Engineer: The target is an addiction module component from Nonlabens, possibly a single domain of it: MKKEASIIIHQLRTAVHPEKKLMEIWRELELYEDDEKEETLADLDTKRQEFMAQGDEEFGNMLEKIITDIRIGIKPPQPKNVPKRF

The starting nanobody, numbered sequentially along its chain, is: QVQLQESGGGLVQPGGSLRLSCAASGFPLSYSAMSWVRQAPEKGLEWVSTILASGDIKYYKDSVKGRFTVSRDNAKNTLYLQMNSLKPEDAAQYYCARDASSSPGWLRRSGVLRGQGTQVTVSS

The predicted pose of the binder on its target:
Amino acid sequence: MKKEASIIIHQLRTAVHPEKKLMEIWRELELYEDDEKEETLADLDTKRQEFMAQGDEEFGNMLEKIITDIRIGIKPPQPKNVPKRF
Amino acid sequence: QVQLQESGGGLVQPGGSLRLSCAASGFPLSYSAMSWVRQAPEKGLEWVSTILASGDIKYYKDSVKGRFTVSRDNAKNTLYLQMNSLKPEDAAQYYCARDASSSPGWLRRSGVLRGQGTQVTVSS
């Protein structure tokens, strides 16, 4: 189920923990069919270019990195097997 | 009209070196992440390396780390791949690409941009 790029961007910009939200979005995108995934990445890349043109380089660079990581097949970090006290 | 044109391929012995070039026209290379991908006979496209638009972040497939270096010259609008310590498994048709992906669907997208490729052959 494909989420619009504008919604993804809104979620990232309003998240209390942007890095955690980014990981969630990354894992969701990995569940898309290949054509839907690439369409969403292309839409995000268009938005990235707009942010770069507006001078918002930090957000633009963050988008570039996740778009690139997904395109080249880097997987989202797996949860560590962290010791838990129950 | 946007175009990419690869060059610099050839025949080399194992352990040898080649430098591939990718001349871009119609757009600045500095606006996009750019990739090298390759295809050996009877294999799908394989991602090799990416350089981000910011210029200093570079990614490599594990099997080429330490041997290959991606770079670009924005004044010449040209992307490079320096390949050292070449192995028989590196033999392939090499393409530079904008928006390259490991996904099977990216080649079917309208506006996928890659060149005709350049052949790298590593002889025994």
């Amino acid at each position: 189920m494909k989420k619009e790029a504008s919604i993804i961007i809104h979620q990232l910009r309003t998240a209390v923990h942007p890095e955690k939200k980014l990981m969630e979005i990354w894992r969701e995108l990995e569940l898309y069919e290949d054509d839907e995934k690439e369409e969403t990445l292309a839409d995000l890349d268009t938005k990235r270019q707009e942010f770069m043109a507006q001078g918002d380089e930090e957000f633009g660079n963050m988008l570039e990195k996740i778009i690139t990581d997904i395109r080249i097949g880097i997987k989202p970090p797996q949860p560590k097997n962290v010791p838990k006290r129950f | 009209q946007v175009q990419l044109q690869e060059s610099g391929g050839g025949l080399v012995q194992p352990g040898g070196s080649l430098r591939l070039s990718c001349a871009a026209s119609g757009f600045p290379l500095s606006y996009s992440a750019m990739s090298w991908v390759r295809q050996a006979p009877e294999k799908g496209l394989e991602w090799v390396s990416t350089i981000l638009a910011s210029g200093d972040i570079k990614y490599y497939k594990d099997s080429v780390k330490g041997r290959f270096t991606v770079s670009r010259d924005n004044a010449k609008n040209t992307l490079y791949l320096q390949m050292n310590s070449l192995k028989p498994e590196d033999a392939a048709q090499y393409y530079c690409a904008r928006d390259a992906s490991s996904s099977p669907g990216w080649l079917r997208r309208s506006g996928v941009l890659r060149g005709q490729g350049t052949q790298v052959t590593v002889s025994s």

All structures here, and all verdicts on whether binding rises, falls or holds, are computed rather than measured.

The first trial is p.Ala53Glu/p.Arg108Tyr. The backbone of binder Ala53, in CDR2, hydrogen-bonds to target Glu64, while Arg108 in CDR3 has no steady partner. How does this variant bind compared with the start?

Analyst: It is predicted to bind far more weakly, with no reliable pose, so the start remains the parent. A glutamate beside target Glu64 may be repelled, though the two replacements aren't tested separately.

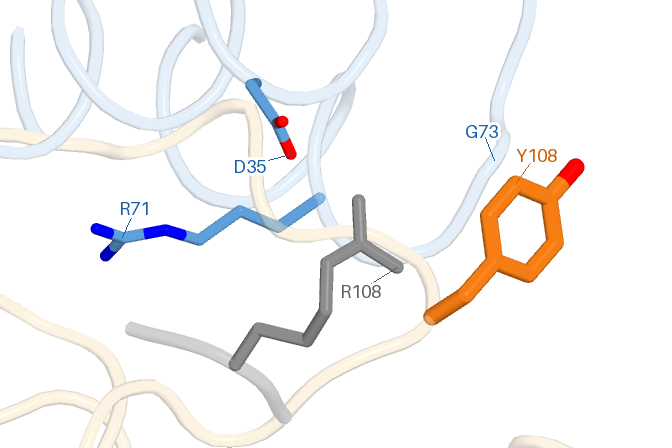
Replacement p.Arg108Tyr is overlaid on the parent's pose, with the old side chain gray, the new one orange and target Asp35, Arg71 and Gly73 blue. Only one of the repeated predictions is pictured each time, with dashes for its possible hydrogen bonds; a bond that most other predictions lack is treated as absent in the text.

Engineer: Ser102 in CDR3 hydrogen-bonds to the backbone of target Arg71 through both its backbone and its hydroxyl, and rests against target Ile72. Is binding impaired by p.Ser102Ala?

Analyst: No, predicted binding is preserved, and the parent stays. Alanine keeps the backbone bond and the packing, so the hydroxyl seems dispensable.

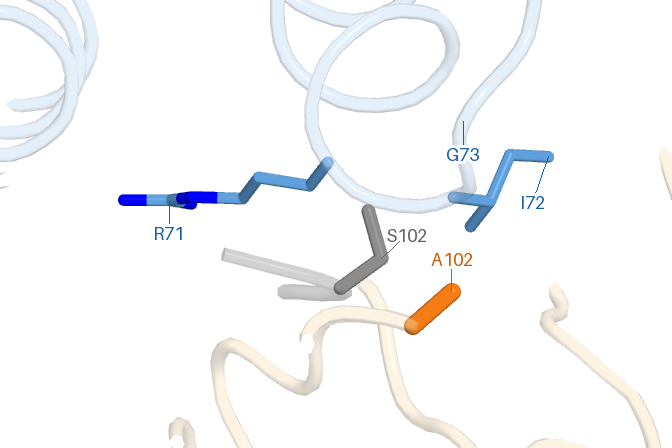
Replacement p.Ser102Ala is shown with target Arg71, Ile72 and Gly73.

Engineer: Ala33 in CDR1 grazes target Glu64 and Thr68, and Gly105 in CDR3 makes no lasting contact. How would p.Ala33Thr/p.Gly105Tyr change the interaction?

Analyst: It would be expected to strengthen it, and this variant becomes the parent. Binder Thr33 hydrogen-bonds to target Glu64, while Tyr105 only brushes target Asp34 and Asp35. A small hydroxyl donor suits a carboxylate, but either replacement could account for the gain.

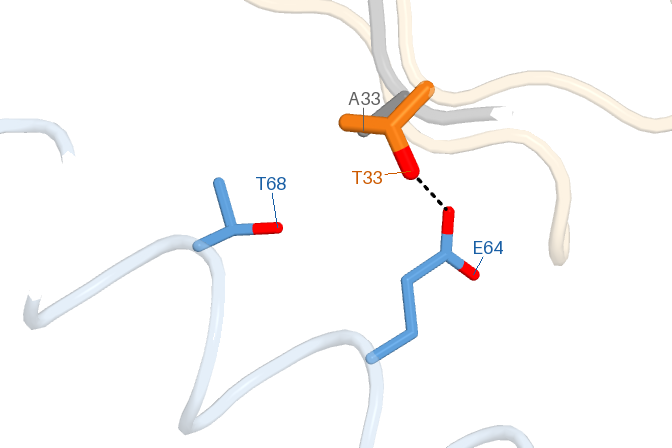
Replacement p.Ala33Thr is shown with target Glu64 and Thr68.

Engineer: Tyr59 in CDR2 hydrogen-bonds to target Lys65 and Asp69 and lies against Thr68, Ile72 and Ile74. Does p.Tyr59Phe enhance affinity over the parent?

Analyst: No, predicted affinity is greatly diminished, and the binder has no dependable placement. Only the hydroxyl is removed, which suggests that the ring needs those hydrogen bonds to anchor it on the target helix. The tyrosine stays.

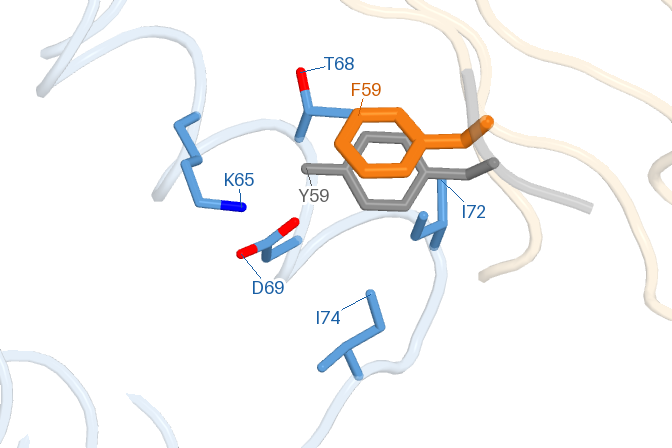
Replacement p.Tyr59Phe is shown with target Lys65, Thr68, Asp69, Ile72 and Ile74.

Engineer: Take p.Ala53Arg/p.Tyr59Trp, which changes that same tyrosine and the alanine whose backbone bonds to target Glu64. Is it a better binder than the parent?

Analyst: No, it is modelled as a far poorer one, without a settled pose, and is dropped. Tryptophan is larger and probably cannot reproduce the tyrosine's hydrogen bonds. Arginine may also be too bulky, despite the acid nearby.

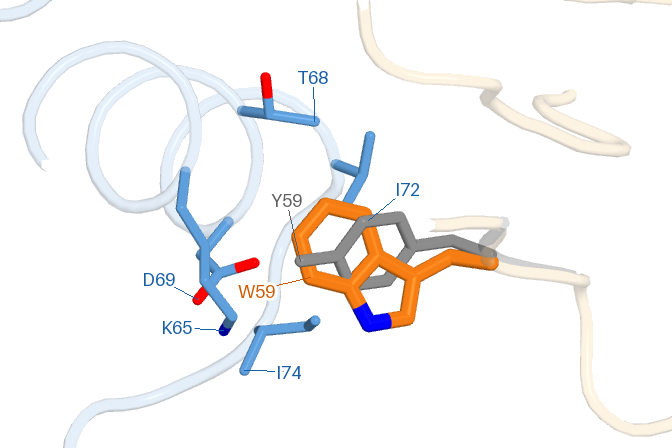
Replacement p.Tyr59Trp is overlaid on the parent's pose beside target Lys65, Thr68, Asp69, Ile72 and Ile74.

Engineer: Binder Thr33 bonds to target Glu64, and Ser101 in CDR3 sits against target Arg71 and bonds to its backbone. Does binding get worse or better with p.Thr33His/p.Ser101Asp?

Analyst: Much worse, by prediction, so neither is kept. No trustworthy pose emerges. Histidine may not fit where threonine does, and aspartate lacks the hydroxyl that can donate a hydrogen bond to a backbone carbonyl.

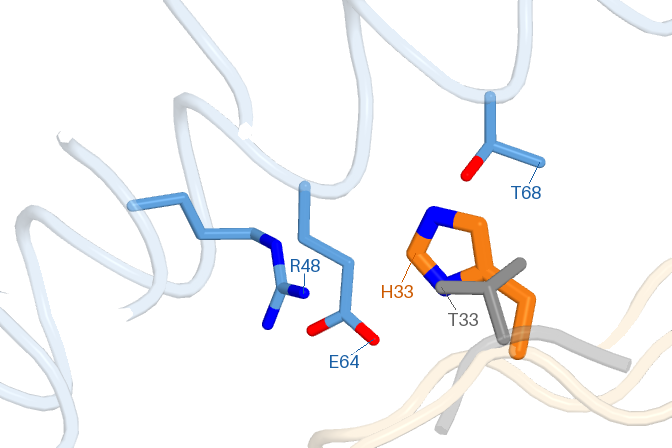
Replacement p.Thr33His is shown with target Arg48, Glu64 and Thr68.

Engineer: In p.Thr33Lys/p.Tyr105His, the threonine bonded to target Glu64 changes along with the tyrosine skimming target Asp34 and Asp35. Describe how it binds compared with the parent.

Analyst: It is computed to bind far more weakly, with no clear docking position, and the parent stands. Lysine could in principle pair with the glutamate, but may be too long for the space. The histidine's share is unknown.

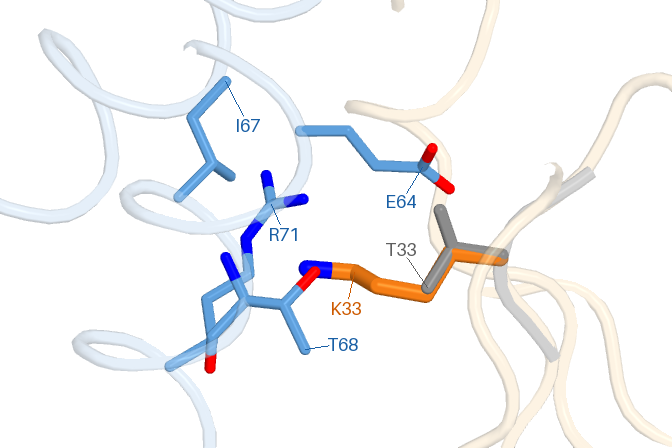
Replacement p.Thr33Lys is overlaid on the parent's pose beside target Glu64, Ile67, Thr68 and Arg71.

Engineer: Thr50 in CDR2 makes only glancing contact with target Thr68 and Ile72. Is binding impaired by p.Thr50Phe?

Analyst: Yes, predicted binding is severely impaired, and the pose becomes uncertain. Light contact need not mean spare room: a phenyl ring here probably pushes the two surfaces apart. Threonine is retained.

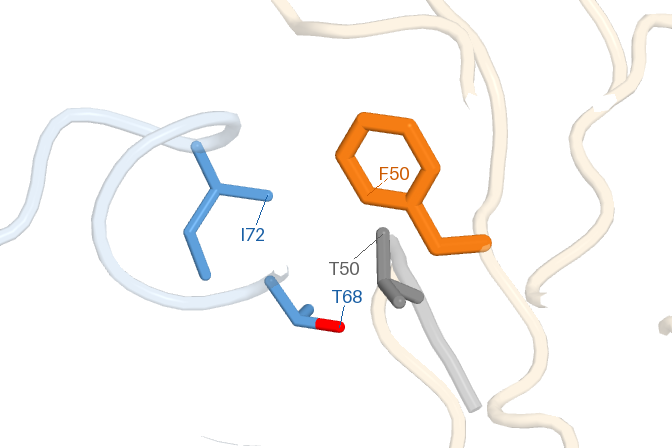
Replacement p.Thr50Phe is shown with target Thr68 and Ile72.

Engineer: In this parent, Tyr31 in CDR1 just reaches target Arg48, while binder Tyr59 holds target Lys65, Asp69 and the nonpolar patch beside them. How would p.Tyr31Phe/p.Tyr59Val change the interaction?

Analyst: It would be expected to weaken it greatly, leaving no credible pose, so the parent is unchanged. Valine lacks both ring and hydroxyl. Since losing that hydroxyl alone is so costly, position 59 is the likelier cause.

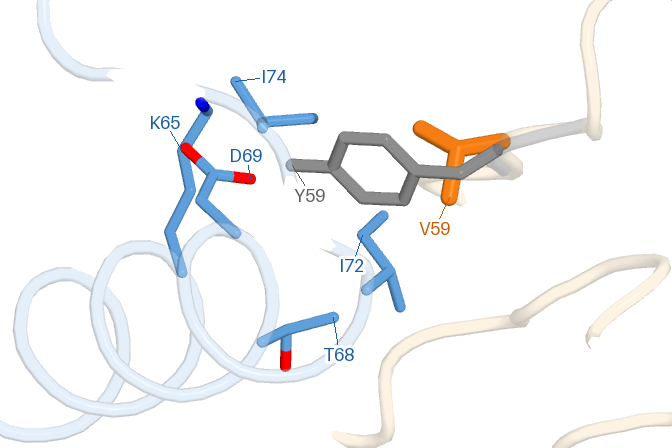
Replacement p.Tyr59Val is overlaid on the parent's pose beside target Lys65, Thr68, Asp69, Ile72 and Ile74.

Engineer: Leu52 in CDR2 lies across target Glu64, Lys65 and Thr68. Arg109 in CDR3 rests on target Glu38 and forms a salt bridge with it, close to the like charge of target Arg71. Does p.Leu52Gly/p.Arg109Asn show enhanced affinity?

Analyst: No, computed affinity falls sharply, and the variant is discarded. The binder cannot be placed with confidence. Glycine removes a packing surface and asparagine removes a charge, and either loss might be enough.

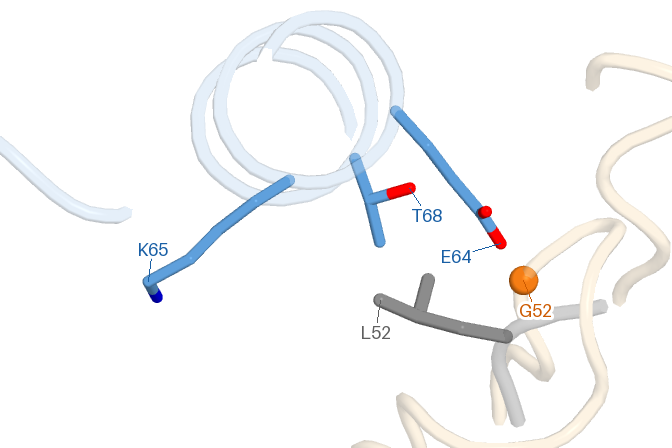
Replacement p.Leu52Gly is shown with target Glu64, Lys65 and Thr68.

Engineer: Ile57 in CDR2 has no stable contact here, and binder Ser102 meets target Arg71 and Ile72. Is the p.Ile57Thr/p.Ser102Val version a better binder than the parent?

Analyst: No, they are predicted to be on par, and the parent is kept. Binder Thr57 finds no steady partner, Val102 preserves the backbone bond and packing, and Leu52 loses its contact with target Lys65. Position 102 again seems to work mainly through its backbone.

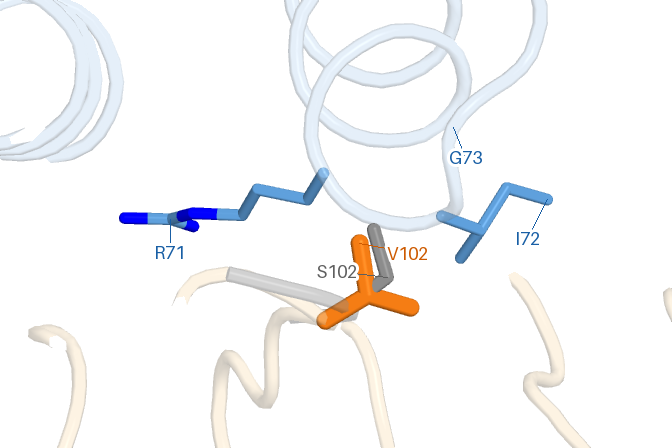
Replacement p.Ser102Val is shown with target Arg71, Ile72 and Gly73.

Engineer: Binder Tyr105 grazes target Asp34 and Asp35, and binder Arg109 pairs with target Glu38. Does binding get worse or better with p.Tyr105Lys/p.Arg109Tyr?

Analyst: Worse, the prediction says, so both are set aside. The lysine gains a salt bridge to target Asp35, while the new tyrosine leans on target Glu38 without pairing charges. The new bridge apparently doesn't make up for what is lost.

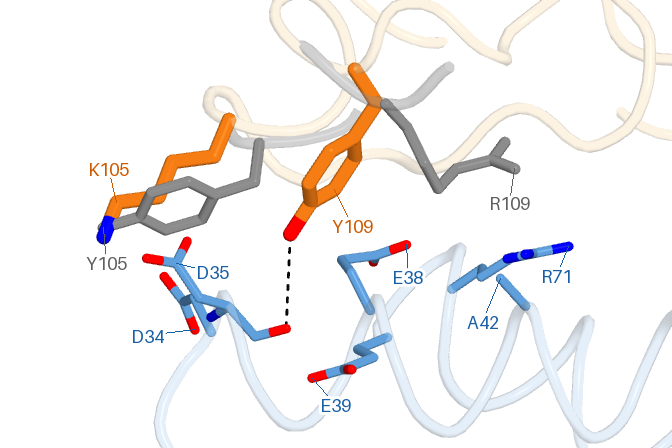
Replacements p.Tyr105Lys/p.Arg109Tyr are shown with target Asp34, Asp35, Glu38, Glu39, Ala42 and Arg71.

Engineer: Binder Ala53 bonds to target Glu64 through its backbone alone. How does p.Ala53Ser bind compared with the parent?

Analyst: It is predicted to bind more tightly and becomes the parent. Serine keeps the backbone bond and adds a side-chain hydrogen bond to the same glutamate. The gain plausibly comes from adding a donor with very little extra bulk.

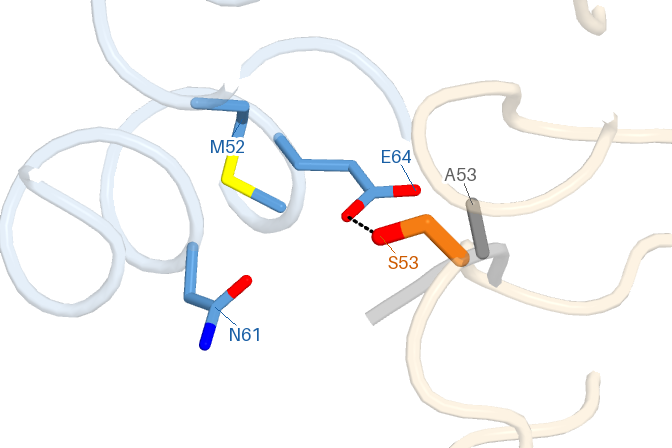
Replacement p.Ala53Ser is shown with target Met52, Asn61 and Glu64.

Engineer: Binder Thr33 still bonds to target Glu64, while binder Tyr105 now has no consistent contact. Is binding impaired by p.Thr33Lys/p.Tyr105Thr?

Analyst: Yes, heavily in the model, with no convincing pose, and neither is carried forward. Lysine at 33 fares badly alongside two different residues at 105, which points toward the lysine without isolating it.

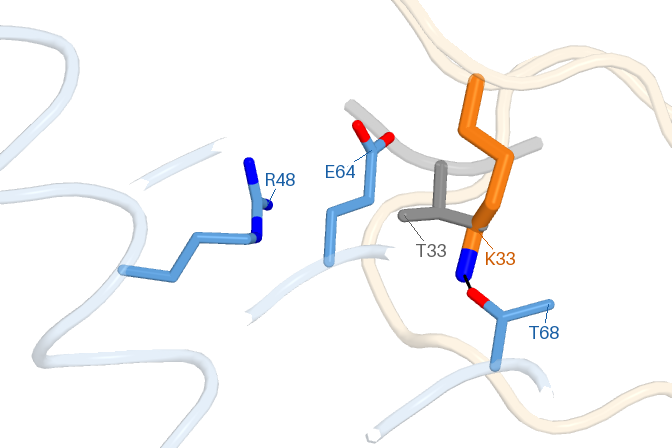
Replacement p.Thr33Lys is shown with target Arg48, Glu64 and Thr68.

Engineer: Binder Tyr31 now bonds through its backbone to target Arg48 and nestles against the target's Met52 and Ala53. How would p.Tyr31Asn change the interaction?

Analyst: By prediction, it likely wouldn't change its strength, and the parent stays. Asparagine retains only a faint contact with target Arg48. The contacts don't explain why that loss costs so little.

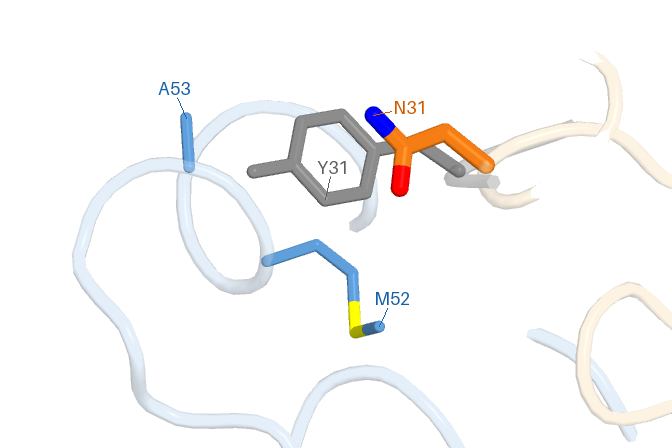
Replacement p.Tyr31Asn is shown with target Met52 and Ala53.

Engineer: Binder Thr50 lightly touches target Thr68 and Ile72. Does p.Thr50Leu show enhanced affinity over the parent?

Analyst: No, modelled affinity is much diminished, so threonine remains. Leucine does pack against target Thr68, but closer contact need not mean a better fit. As with phenylalanine, the added bulk or the missing hydroxyl may be responsible.

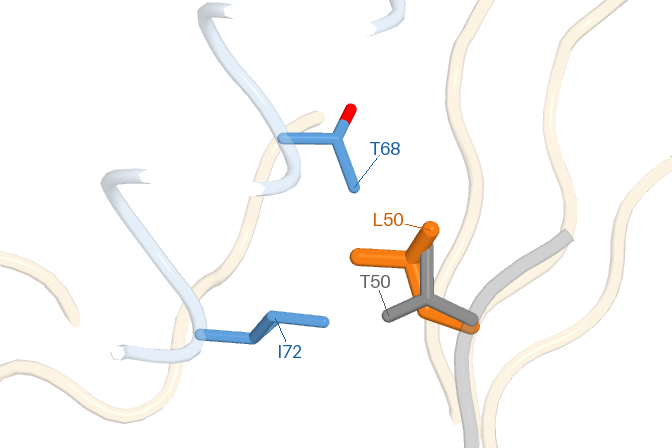
Replacement p.Thr50Leu is shown with target Thr68 and Ile72.

Engineer: Binder Ile57 now rests on target Lys65, and Ala100 in CDR3 skims target Arg71. Is p.Ile57Glu/p.Ala100Gln a better binder than the parent?

Analyst: No, it is predicted to be far poorer and is not kept. The glutamate keeps the packing and adds a salt bridge to target Lys65, and the glutamine lies against target Arg71. These contacts don't account for the drop, though burying polar groups could carry a cost.

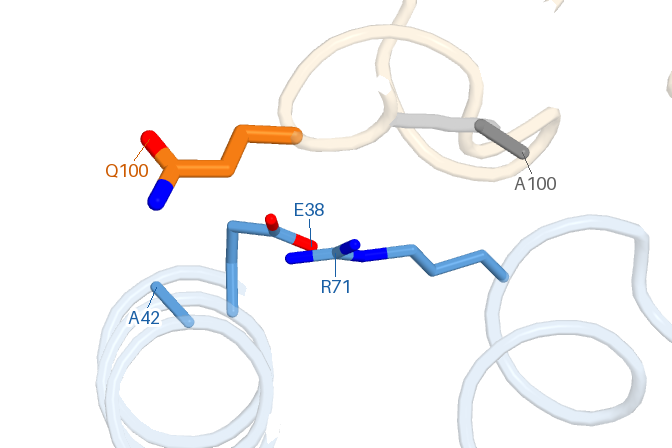
Replacement p.Ala100Gln is shown with the parent overlaid on the variant's pose, beside target Glu38, Ala42 and Arg71.

Engineer: Binder Tyr31 contacts the target's Arg48, Met52 and Ala53, and its CDR1 neighbour Ser32 brushes target Arg48 and Glu64. Does binding get worse or better with p.Tyr31Phe/p.Ser32Ala?

Analyst: Better, by prediction, and this becomes the parent. Binder Phe31 keeps the backbone bond and packing, and Ala32 only grazes target Glu64. Elsewhere, binder Arg109 gains packing against target Glu38 as binder Trp106 loses it. Shedding two hydroxyls may make the loop easier to bury, but neither replacement can be credited alone.

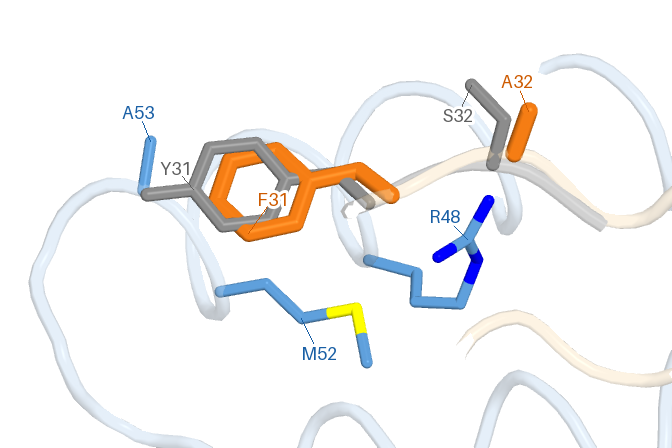
Replacements p.Tyr31Phe/p.Ser32Ala are shown with target Arg48, Met52 and Ala53.

Engineer: Binder Ser53 holds target Glu64 by backbone and side chain, and binder Ala100 just reaches target Arg71. Describe how p.Ser53Gly/p.Ala100Ser binds compared with the parent.

Analyst: It is expected to bind far more weakly, with no well-defined pose, so the parent stands. Glycine gives up the hydroxyl's bond and may loosen CDR2, though the serine at 100 could contribute too.

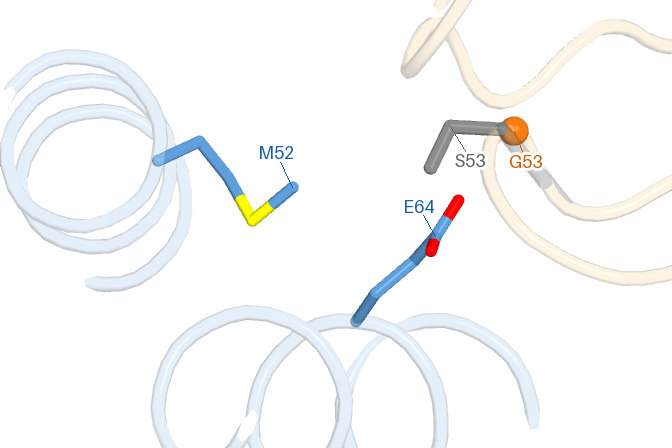
Replacement p.Ser53Gly is shown with target Met52 and Glu64.

Engineer: Which design comes out best overall?

Analyst: The one carrying p.Tyr31Phe/p.Ser32Ala/p.Ala33Thr/p.Ala53Ser/p.Gly105Tyr. It is predicted to bind far better than the start, with a confidently modelled interface.

Its sequence is: QVQLQESGGGLVQPGGSLRLSCAASGFPLSFATMSWVRQAPEKGLEWVSTILSSGDIKYYKDSVKGRFTVSRDNAKNTLYLQMNSLKPEDAAQYYCARDASSSPYWLRRSGVLRGQGTQVTVSS

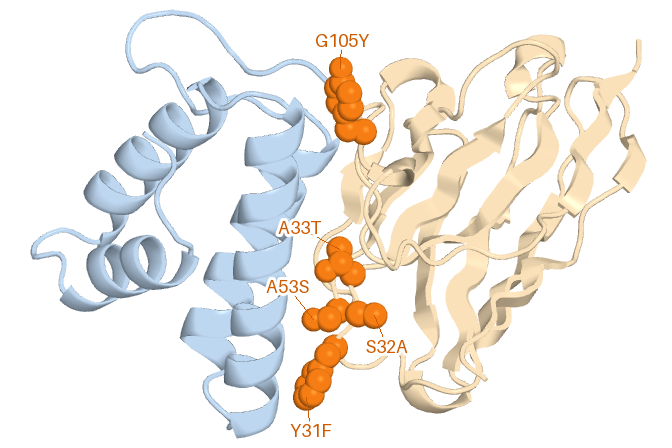
The whole final complex is shown with the target pale blue, the binder pale orange and the side chains that differ from the start as orange spheres.

Engineer: What does this target want from a binder?

Analyst: The predictions favor a close fit along the target helix from Glu64 to Ile72. Binder position 59 needs tyrosine, with its ring on target Thr68, Ile72 and Ile74 and its hydroxyl bonded to Asp69. Small hydroxyl residues, threonine at binder position 33 and serine at 53, suit target Glu64, while binder Trp47, Thr50, Leu52 and Ile57 supply packing along the helix.

In CDR3, the favored design has Ser101 and Ser102 holding the backbone of target Arg71, Arg109 paired with target Glu38, and Tyr105 against target Asp34. Position 102 also accepts alanine or valine. In CDR1, Phe31 covers the target's Met52 and Ala53, although a ring there doesn't appear essential.

The predictions disfavor larger nonpolar residues at binder position 50 and any loss of the tyrosine at 59. With less certainty, because the replacements come in pairs, they also argue against large or charged residues at 33 and 53, glycine at 52 or 53, and giving up Arg109. An added salt bridge or packing contact is not enough by itself to promise better predicted binding.